A histidine sits on the target's binding helix, one polar ring in a row that continues with a proline, a leucine and two methionines. The target is a DprA winged helix domain-containing protein from an unclassified Thermoactinomyces, possibly just one domain of it, and the binder is an 84-residue minibinder. All structures here came from models, and every effect on binding was predicted from them rather than measured.

Target sequence: MEEYAQFATAATIERDLSGLTKEKEKLQLLTEHEKIVYRKLSNEPISLQSLLDEVGQILSISQIHPALLMLEMKQLIQQLPGNRYIRI

Starting binder: HEEEEEEEEEEEEEEEEALLLAEMIKQMSPSERRELRRFRRKFERKFDELVSEENFSEDEVRKLRREFRKAFREFIMEMARRRQ

Predicted structure:
């Protein structure tokens, strides 16, 4: 019990610190369009249509798609079934 | 008229960037070239998916291609900066 609890606590702390550091580094490399899209995403899945409704007055769908692909390639978001997106 | 003038100006800017990108690509290592090929294939695949699955007008397809090319050029520039 104590061995498992100690291991889980240590791993959780290391994972949180490592994840936070990597996210900050990746965010500094985002273009303006990528930042706009990323800010509207969260840990709750959102559909492409809802995202378009949120930022469609600033970005066109032609700009949103490559921004989403770049964010996926940078491992900041992932695509889910149903054309939905969530932050990693 | 405005759309045609805008396209001509963008083509001139793209030509200058293409020359710069060609120089950057010549300096890439084999591993960087492999990464560039993977990225390019993912970009092309996604572009083809969007055009085939969505009902984009010809104008929208042209805009989508332009934005995809801009994102691809940004990736090349990022790879070049990582050499520092």
């Amino acid at each position: 019990m104590e061995e498992y609890a100690q291991f889980a606590t240590a791993a959780t702390i290391e994972r949180d610190l490592s994840g936070l550091t990597k996210e900050k580094e990746k965010l500094q490399l985002l273009t303006e369009h990528e930042k706009i899209v990323y800010r509207k995403l969260s840990n709750e899945p959102i559909s492409l249509q809802s995202l378009l409704d949120e930022v469609g007055q600033i970005l066109s769908i032609s700009q949103i798609h490559p921004a989403l692909l770049m964010l996926e390639m940078k491992q900041l978001i992932q695509q889910l079934p149903g054309n939905r997106y969530i932050r990693i | 008229h405005e759309e045609e003038e805008e396209e001509e100006e963008e083509e001139e800017e793209e030509e200058e960037e293409a020359l710069l990108l060609a120089e950057m690509i010549k300096q890439m290592s084999p591993s960087e070239r492999r990464e560039l090929r993977r990225f390019r294939r993912k970009f092309e695949r996604k572009f083809d998916e969007l055009v085939s699955e969505e009902n984009f007008s010809e104008d929208e397809v042209r805009k989508l291609r332009r934005e995809f090319r801009k994102a691809f050029r940004e990736f090349i520039m990022e790879m070049a900066r990582r050499r520092q």

The binder met the target with its second and third helices, laying Phe39, Phe43, Leu50, Phe68 and Phe75 along the stretch from the target's His65 to Met73. Each variant was built on the best design so far, called the baseline, and compared with it.

## Variant 1: positions 46 and 67

The swaps were arginine in place of Lys46, which lay against the target's Leu69, and asparagine in place of Glu67, which rested on the target's Ser62 and Gln63. The variant ranked worse and was dropped.

Arg46 kept Leu69 and added a salt bridge to the target's Glu72 and a hydrogen bond to its Gln79. Asn67 left Gln63, hydrogen-bonded to the Ser62 backbone and touched the target's Pro66. Shortening position 67 or removing its charge may have outweighed the new bonds.

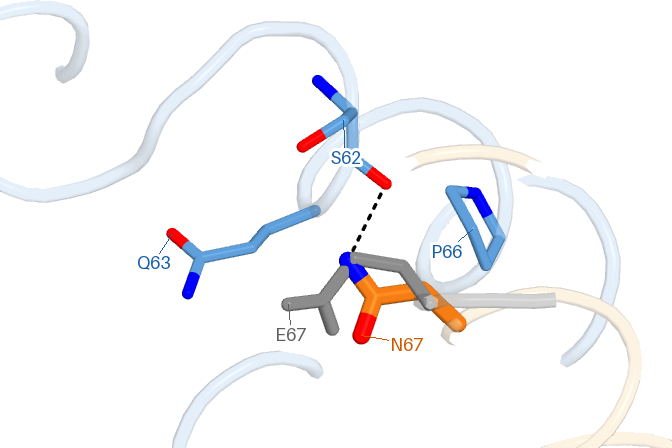
Asparagine (orange) in place of Glu67 (gray), with the target's Ser62, Gln63 and Pro66 in blue. Here and below, any dashes link polar atoms that lie close in one sampled model; the discussion ignores those that don't recur across predictions.

## Variant 2: positions 54 and 67

Threonine went in place of Glu54, a loop residue with no stable target contact, and asparagine in place of Glu67, next to the target's Ser62 and Gln63. Predicted binding was greatly reduced.

Thr54 stayed free, while Asn67 touched both neighbors and hydrogen-bonded to Ser62. The binder shifted, bringing its Leu64 onto the target's Pro66 and its Phe68 onto Leu69. These added contacts do not explain the loss.

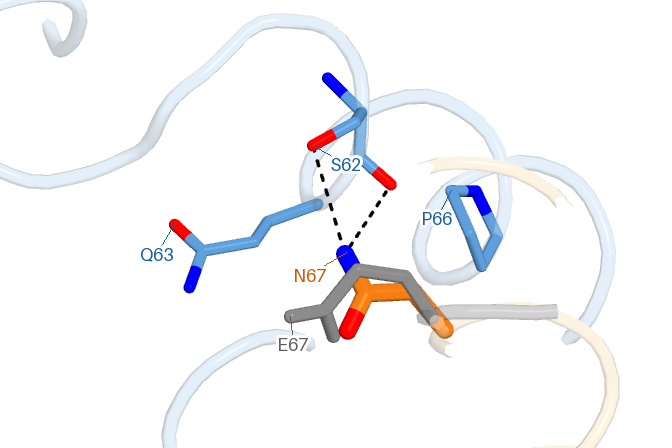
Asparagine in place of Glu67, with the target's Ser62, Gln63 and Pro66.

## Variant 3: positions 46 and 54

This variant combined arginine in place of Lys46, the neighbor of the target's Leu69, with threonine in place of the noncontacting Glu54. It ranked far worse.

The binder could not be placed reliably, leaving no contacts to interpret and no way to divide the blame.

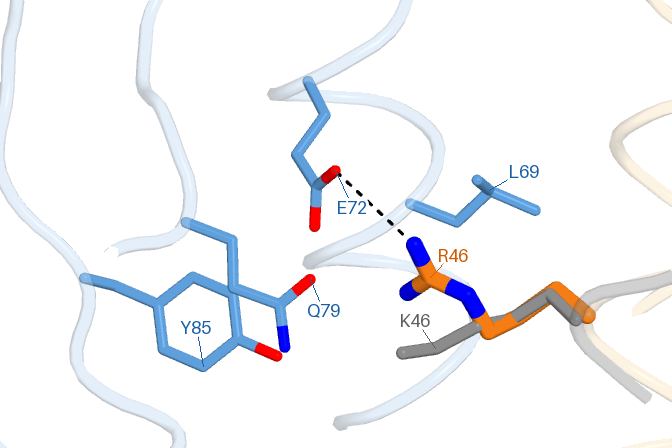
Arginine in place of Lys46, with the target's Leu69, Glu72, Gln79 and Tyr85.

## Variant 4: positions 43 and 71

Tyrosine went in place of Phe43, which sat on the target's Leu69 and Met70, and isoleucine in place of Ala71, which only grazed its Pro66 and Met70. The pair was predicted to be very harmful.

No dependable binding arrangement emerged. Both swaps added bulk over the same nonpolar patch, so crowding is plausible, as is the cost of burying a tyrosine hydroxyl.

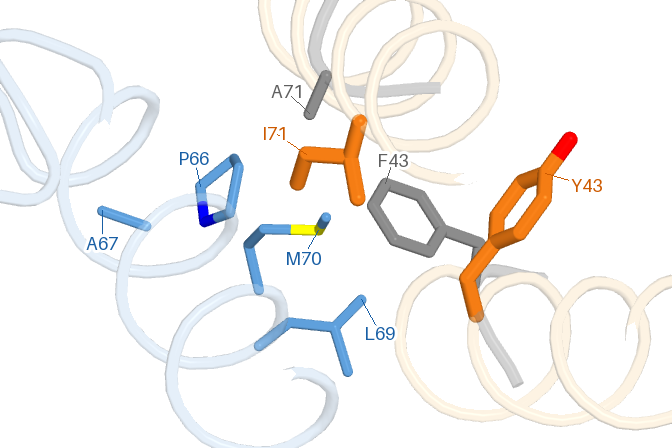
Tyrosine in place of Phe43 and isoleucine in place of Ala71, with the target's Pro66, Ala67, Leu69 and Met70.

## Variant 5: positions 46 and 64

Here arginine in place of Lys46, beside the target's Leu69, came with glutamate in place of Leu64, which leaned on the target's Ser62. Predicted affinity was much lower.

The binder took a different pose, in which neither new residue kept a lasting contact. Putting a charge where leucine had covered the target may have disfavored the original arrangement.

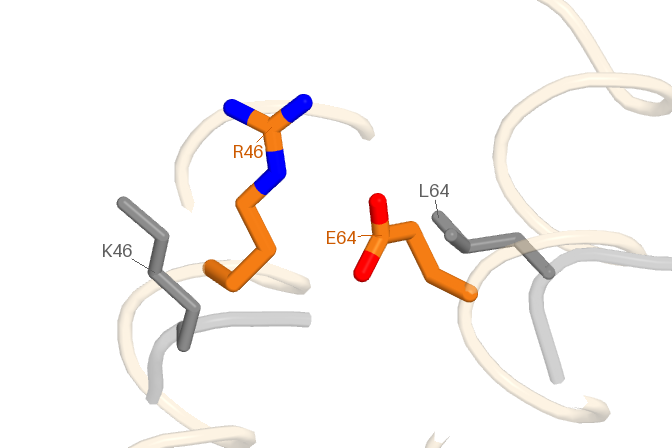
Arginine in place of Lys46 and glutamate in place of Leu64, with the old binder laid onto the new pose and no target residue near enough to draw.

## Variant 6: positions 42 and 50

Methionine went in place of Lys42, which touched the target's Met73, and histidine in place of Leu50, which covered the target's His65. The result ranked far below the baseline.

Its position on the target was uncertain. A rigid, polar ring may suit His65 less well than an aliphatic side chain does, though losing the lysine could also have mattered.

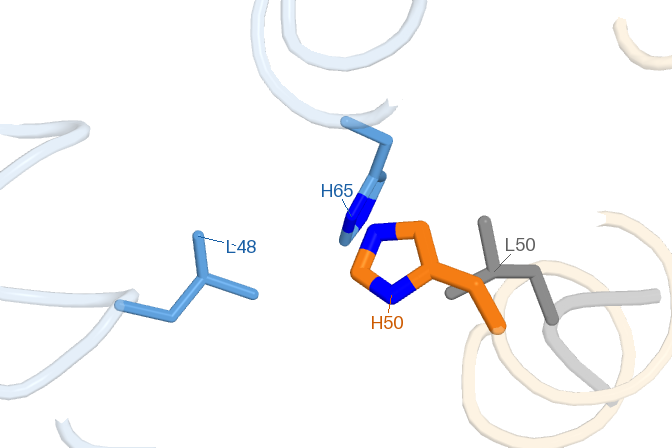
Histidine in place of Leu50, with the variant laid onto the earlier pose beside the target's Leu48 and His65.

## Variant 7: positions 56 and 63

The swaps were leucine in place of Phe56, a loop residue brushing the target's Ile61 and His65, and threonine in place of Lys63, which just reached the target's Ser62. Predicted binding was reduced.

Leu56 brushed only Ile61, and Thr63 settled on Ser62. The binder's Glu54 gained contact with Ile61, Glu60 a backbone hydrogen bond with Ser62, and Leu64 contact with Pro66. However, its Lys46 lost Leu69 and its Glu67 lost Ser62, which suggests an unfavorable trade of helix contacts for others near the loop.

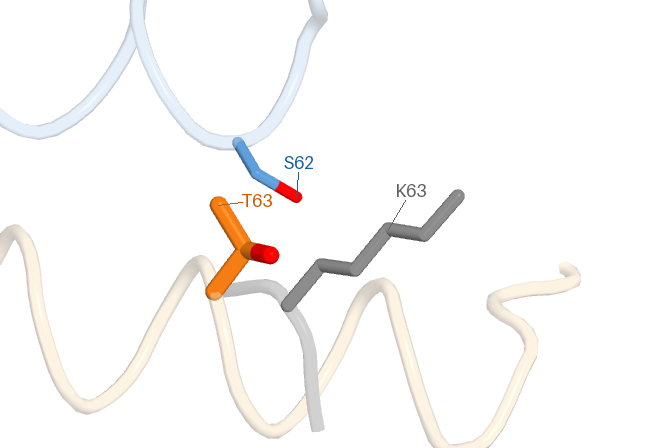
Threonine in place of Lys63, with the target's Ser62.

## Variant 8: positions 46 and 63

Arginine in place of Lys46, on the target's Leu69, was paired with aspartate in place of Lys63, at the fringe of the target's Ser62. The variant ranked better, and both swaps entered the baseline.

Asp63 still only skimmed Ser62. Arg46 lay on Leu69, formed a salt bridge with the target's Glu72 and hydrogen-bonded to its Gln79. Arginine suits this edge because its stem can cover nonpolar surface while its tip reaches polar groups. Yet the same contacts appeared in variant 1, so the credit belongs to the pair. Asp63 may have helped by relieving repulsion among the binder's nearby basic residues.

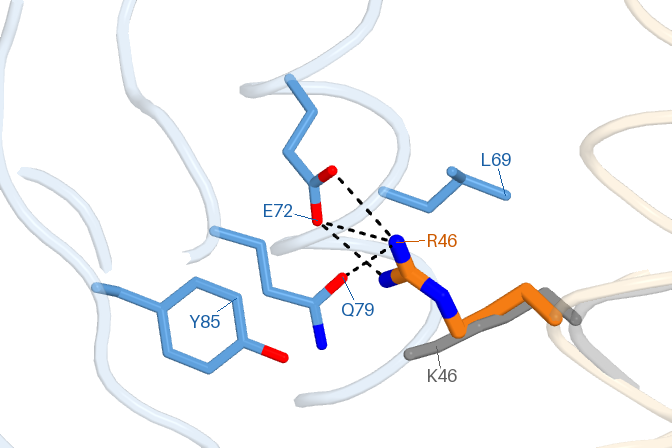
Arginine in place of Lys46, with the target's Leu69, Glu72, Gln79 and Tyr85.

## Variant 9: positions 64 and 67

Glutamine went in place of Leu64, on the target's Ser62, and arginine in place of Glu67, on its Ser62 and Gln63. Predicted affinity fell sharply.

The modelled complex was too uncertain to yield contacts. As in variant 5, position 64 had turned polar, which hints that it needs a nonpolar side chain, but the charge reversal at 67 is an equal suspect.

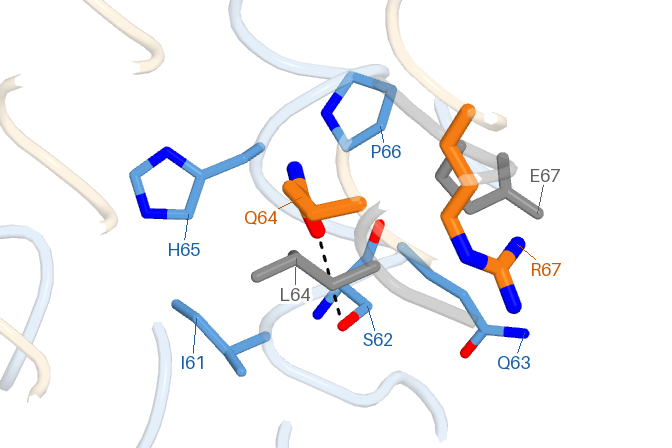
Glutamine in place of Leu64 and arginine in place of Glu67, with the target's Ile61, Ser62, Gln63, His65 and Pro66.

## Variant 10: positions 54 and 78

Alanine went in place of both Glu54, which in this baseline grazed the target's Asn83, and Glu78, which grazed the target's Lys74. The swaps were predicted to be harmful.

Neither alanine made a persistent contact. Losing a loose attraction between Glu78 and that lysine could have contributed, although such faint contacts make a weak explanation.

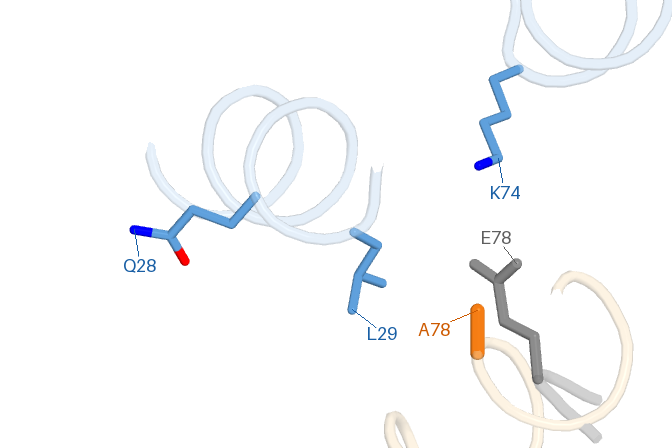
Alanine in place of Glu78, with the target's Gln28, Leu29 and Lys74.

## Variant 11: positions 43 and 46

This one had tryptophan in place of Phe43, over the target's Leu69 and Met70, and histidine in place of Arg46, which engaged its Leu69, Glu72 and Gln79. It ranked much worse.

No convincing pose was found. Tryptophan, like tyrosine earlier, may have been too large, while histidine is shorter than arginine and mostly uncharged, a poor partner for Glu72.

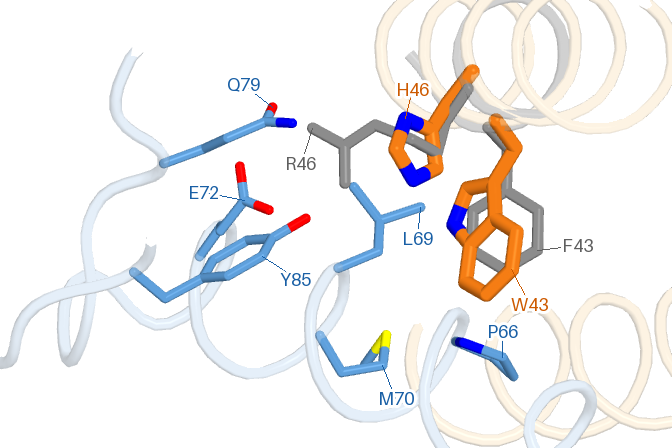
Histidine in place of Arg46 and tryptophan in place of Phe43, laid onto the earlier pose with the target's Pro66, Leu69, Met70, Glu72, Gln79 and Tyr85.

## Variant 12: positions 50 and 63

Asparagine went in place of Leu50, against the target's His65, and histidine in place of Asp63, marginally touching the target's Ser62. A large drop in predicted binding followed.

The binder had no well-defined placement. This was another polar residue at position 50, consistent with His65 preferring hydrocarbon cover, though the variant also gave up the recently acquired aspartate.

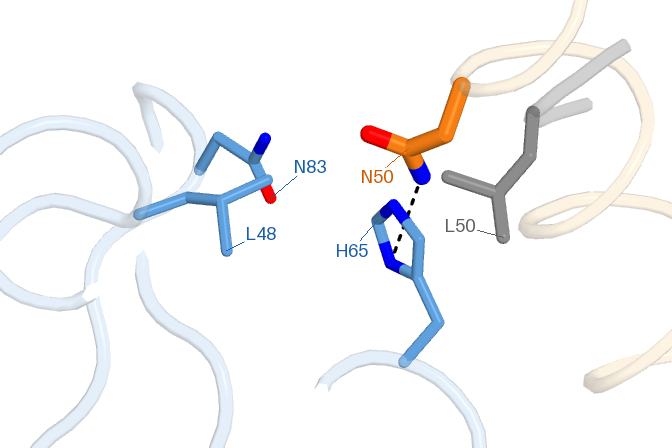
Asparagine in place of Leu50, with the target's Leu48, His65 and Asn83.

## Variant 13: positions 42 and 67

The swaps were arginine in place of Lys42, beside the target's Met73, and isoleucine in place of Glu67, beside its Ser62 and Gln63. Predicted affinity was far lower.

Again the pose was unresolved. Isoleucine offers no side-chain hydrogen bonding to those polar neighbors. Every replacement of Glu67 had now accompanied a loss, as had both at Lys42, though none was tested alone.

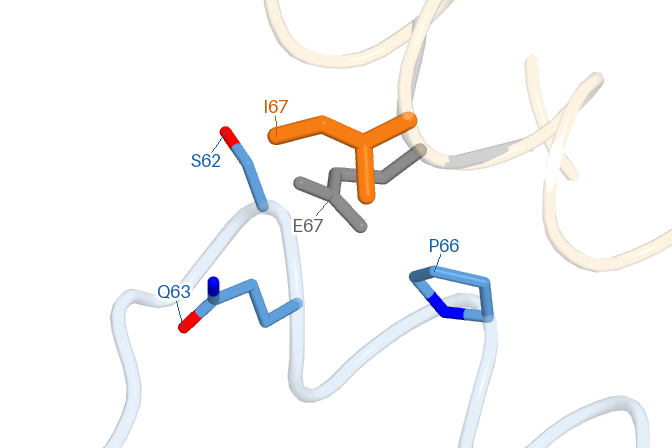
Isoleucine in place of Glu67, laid onto the earlier pose with the target's Ser62, Gln63 and Pro66.

## Variant 14: positions 46 and 54

Glycine went in place of Arg46, the partner of the target's Leu69, Glu72 and Gln79, and aspartate in place of Glu54, lightly touching its Asn83. Together they were predicted to be strongly harmful.

No trustworthy complex resulted. Glycine removes the whole side chain and tends to destabilize helices, making it the likelier cause.

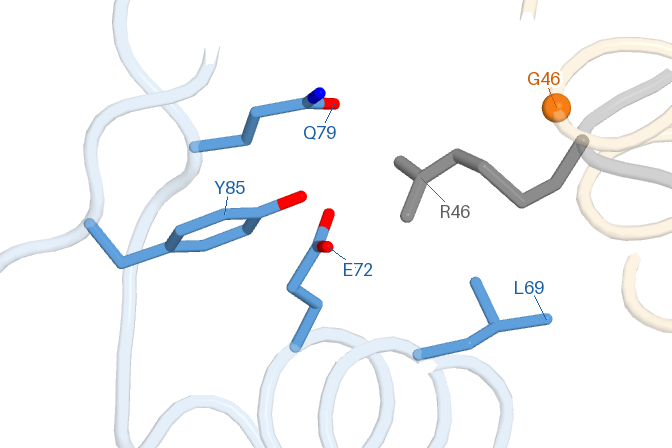
Glycine in place of Arg46, laid onto the earlier pose with the target's Leu69, Glu72, Gln79 and Tyr85.

## Variant 15: positions 7 and 39

Valine went in place of both Glu7, which had no regular target contact, and Phe39, which lay across the target's Met70 and Met73. Predicted binding was improved, and this became the baseline.

Val7 stayed off the target, and Val39 touched only Met73. A smaller side chain may have let the helix sit more comfortably on the methionines, but an indirect effect of Val7 cannot be excluded.

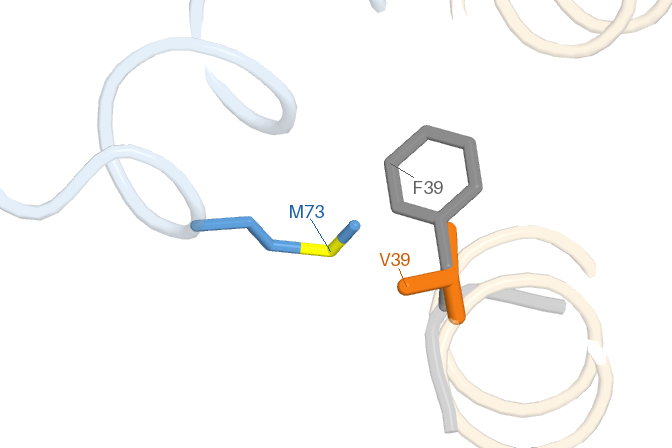
Valine in place of Phe39, with the old binder laid onto the new pose beside the target's Met73.

## Variant 16: positions 25 and 50

Valine went in place of Ile25, a first-helix residue without a consistent target contact, and in place of Leu50, on the target's His65. Predicted binding was essentially unchanged, so the baseline stayed.

The pose moved, Val25 met the target's Tyr4, and Val50 still covered His65. Beside the histidine and asparagine results, this suggests that aliphatic character matters more at 50 than exact size.

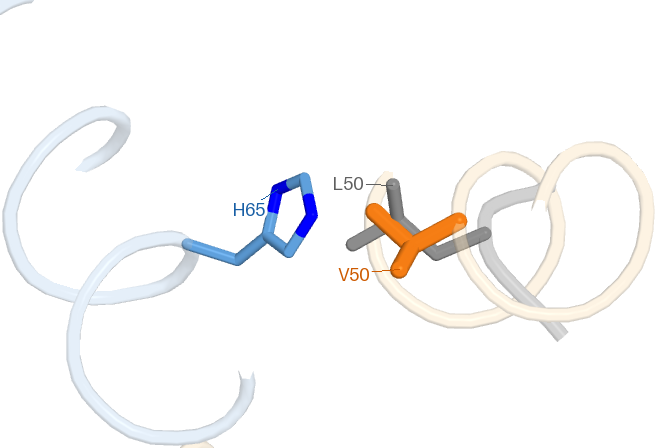
Valine in place of Leu50, with the old binder laid onto the new pose beside the target's His65.

## Variant 17: positions 16 and 54

Arginine went in place of Glu16, in the first helix, and threonine in place of Glu54, neither of which held a contact in this baseline. The swaps were predicted to be harmless but brought no gain, and were not kept.

Both new residues stayed clear of the target. Thr54 had accompanied large losses in variants 2 and 3, so its effect apparently depended on the surrounding sequence.

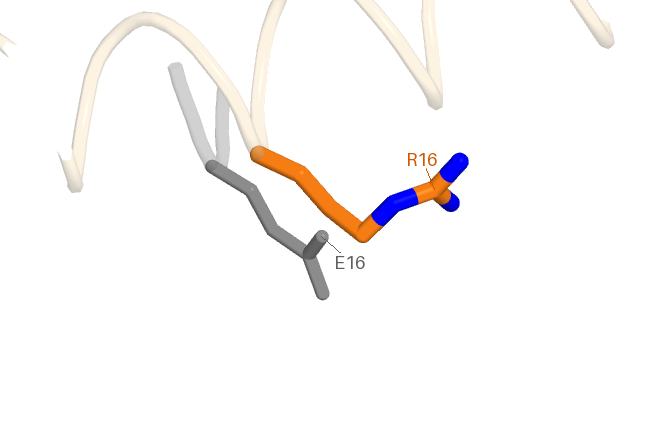
Arginine in place of Glu16, with no target residue near enough to draw.

## The final design and the target's preferences

The best design was variant 15, carrying Val7, Val39, Arg46 and Asp63. It ranked far better than the start, with a confidently predicted interface.

Final binder: HEEEEEVEEEEEEEEEEALLLAEMIKQMSPSERRELRRVRRKFERRFDELVSEENFSEDEVRDLRREFRKAFREFIMEMARRRQ

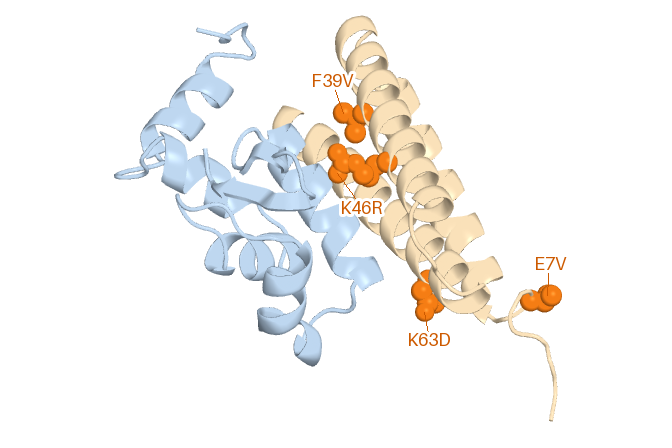
The whole final complex, with the target pale blue, the binder pale orange and the side chains that differ from the start as orange spheres.

Because swaps always came in pairs, single-position preferences are inferences. The predictions favor nonpolar cover along the target's helix: binder Phe43 on Leu69, Met70 and Met73, Phe68 on His65 and Pro66, and Phe75 on Met70, though the last two were never varied. Valine suffices at 39 against Met73, leucine or valine suits 50 against His65, and leucine suits 64 against Ser62 and His65.

At the edges, they favor long, charged side chains: binder Lys42 along Met73, Glu67 by Ser62 and Gln63, and Arg46 across Leu69 to Glu72, with Asp63 in the same design. The Arg46 salt bridge persisted in the final model, whereas its hydrogen bond to Gln79 did not. The binder's untested Glu74 also rested on the target's Thr31.

The predictions argue against extra bulk at 43 and 71, polar residues at 50 and 64, histidine or glycine at 46, and replacing Lys42 or Glu67.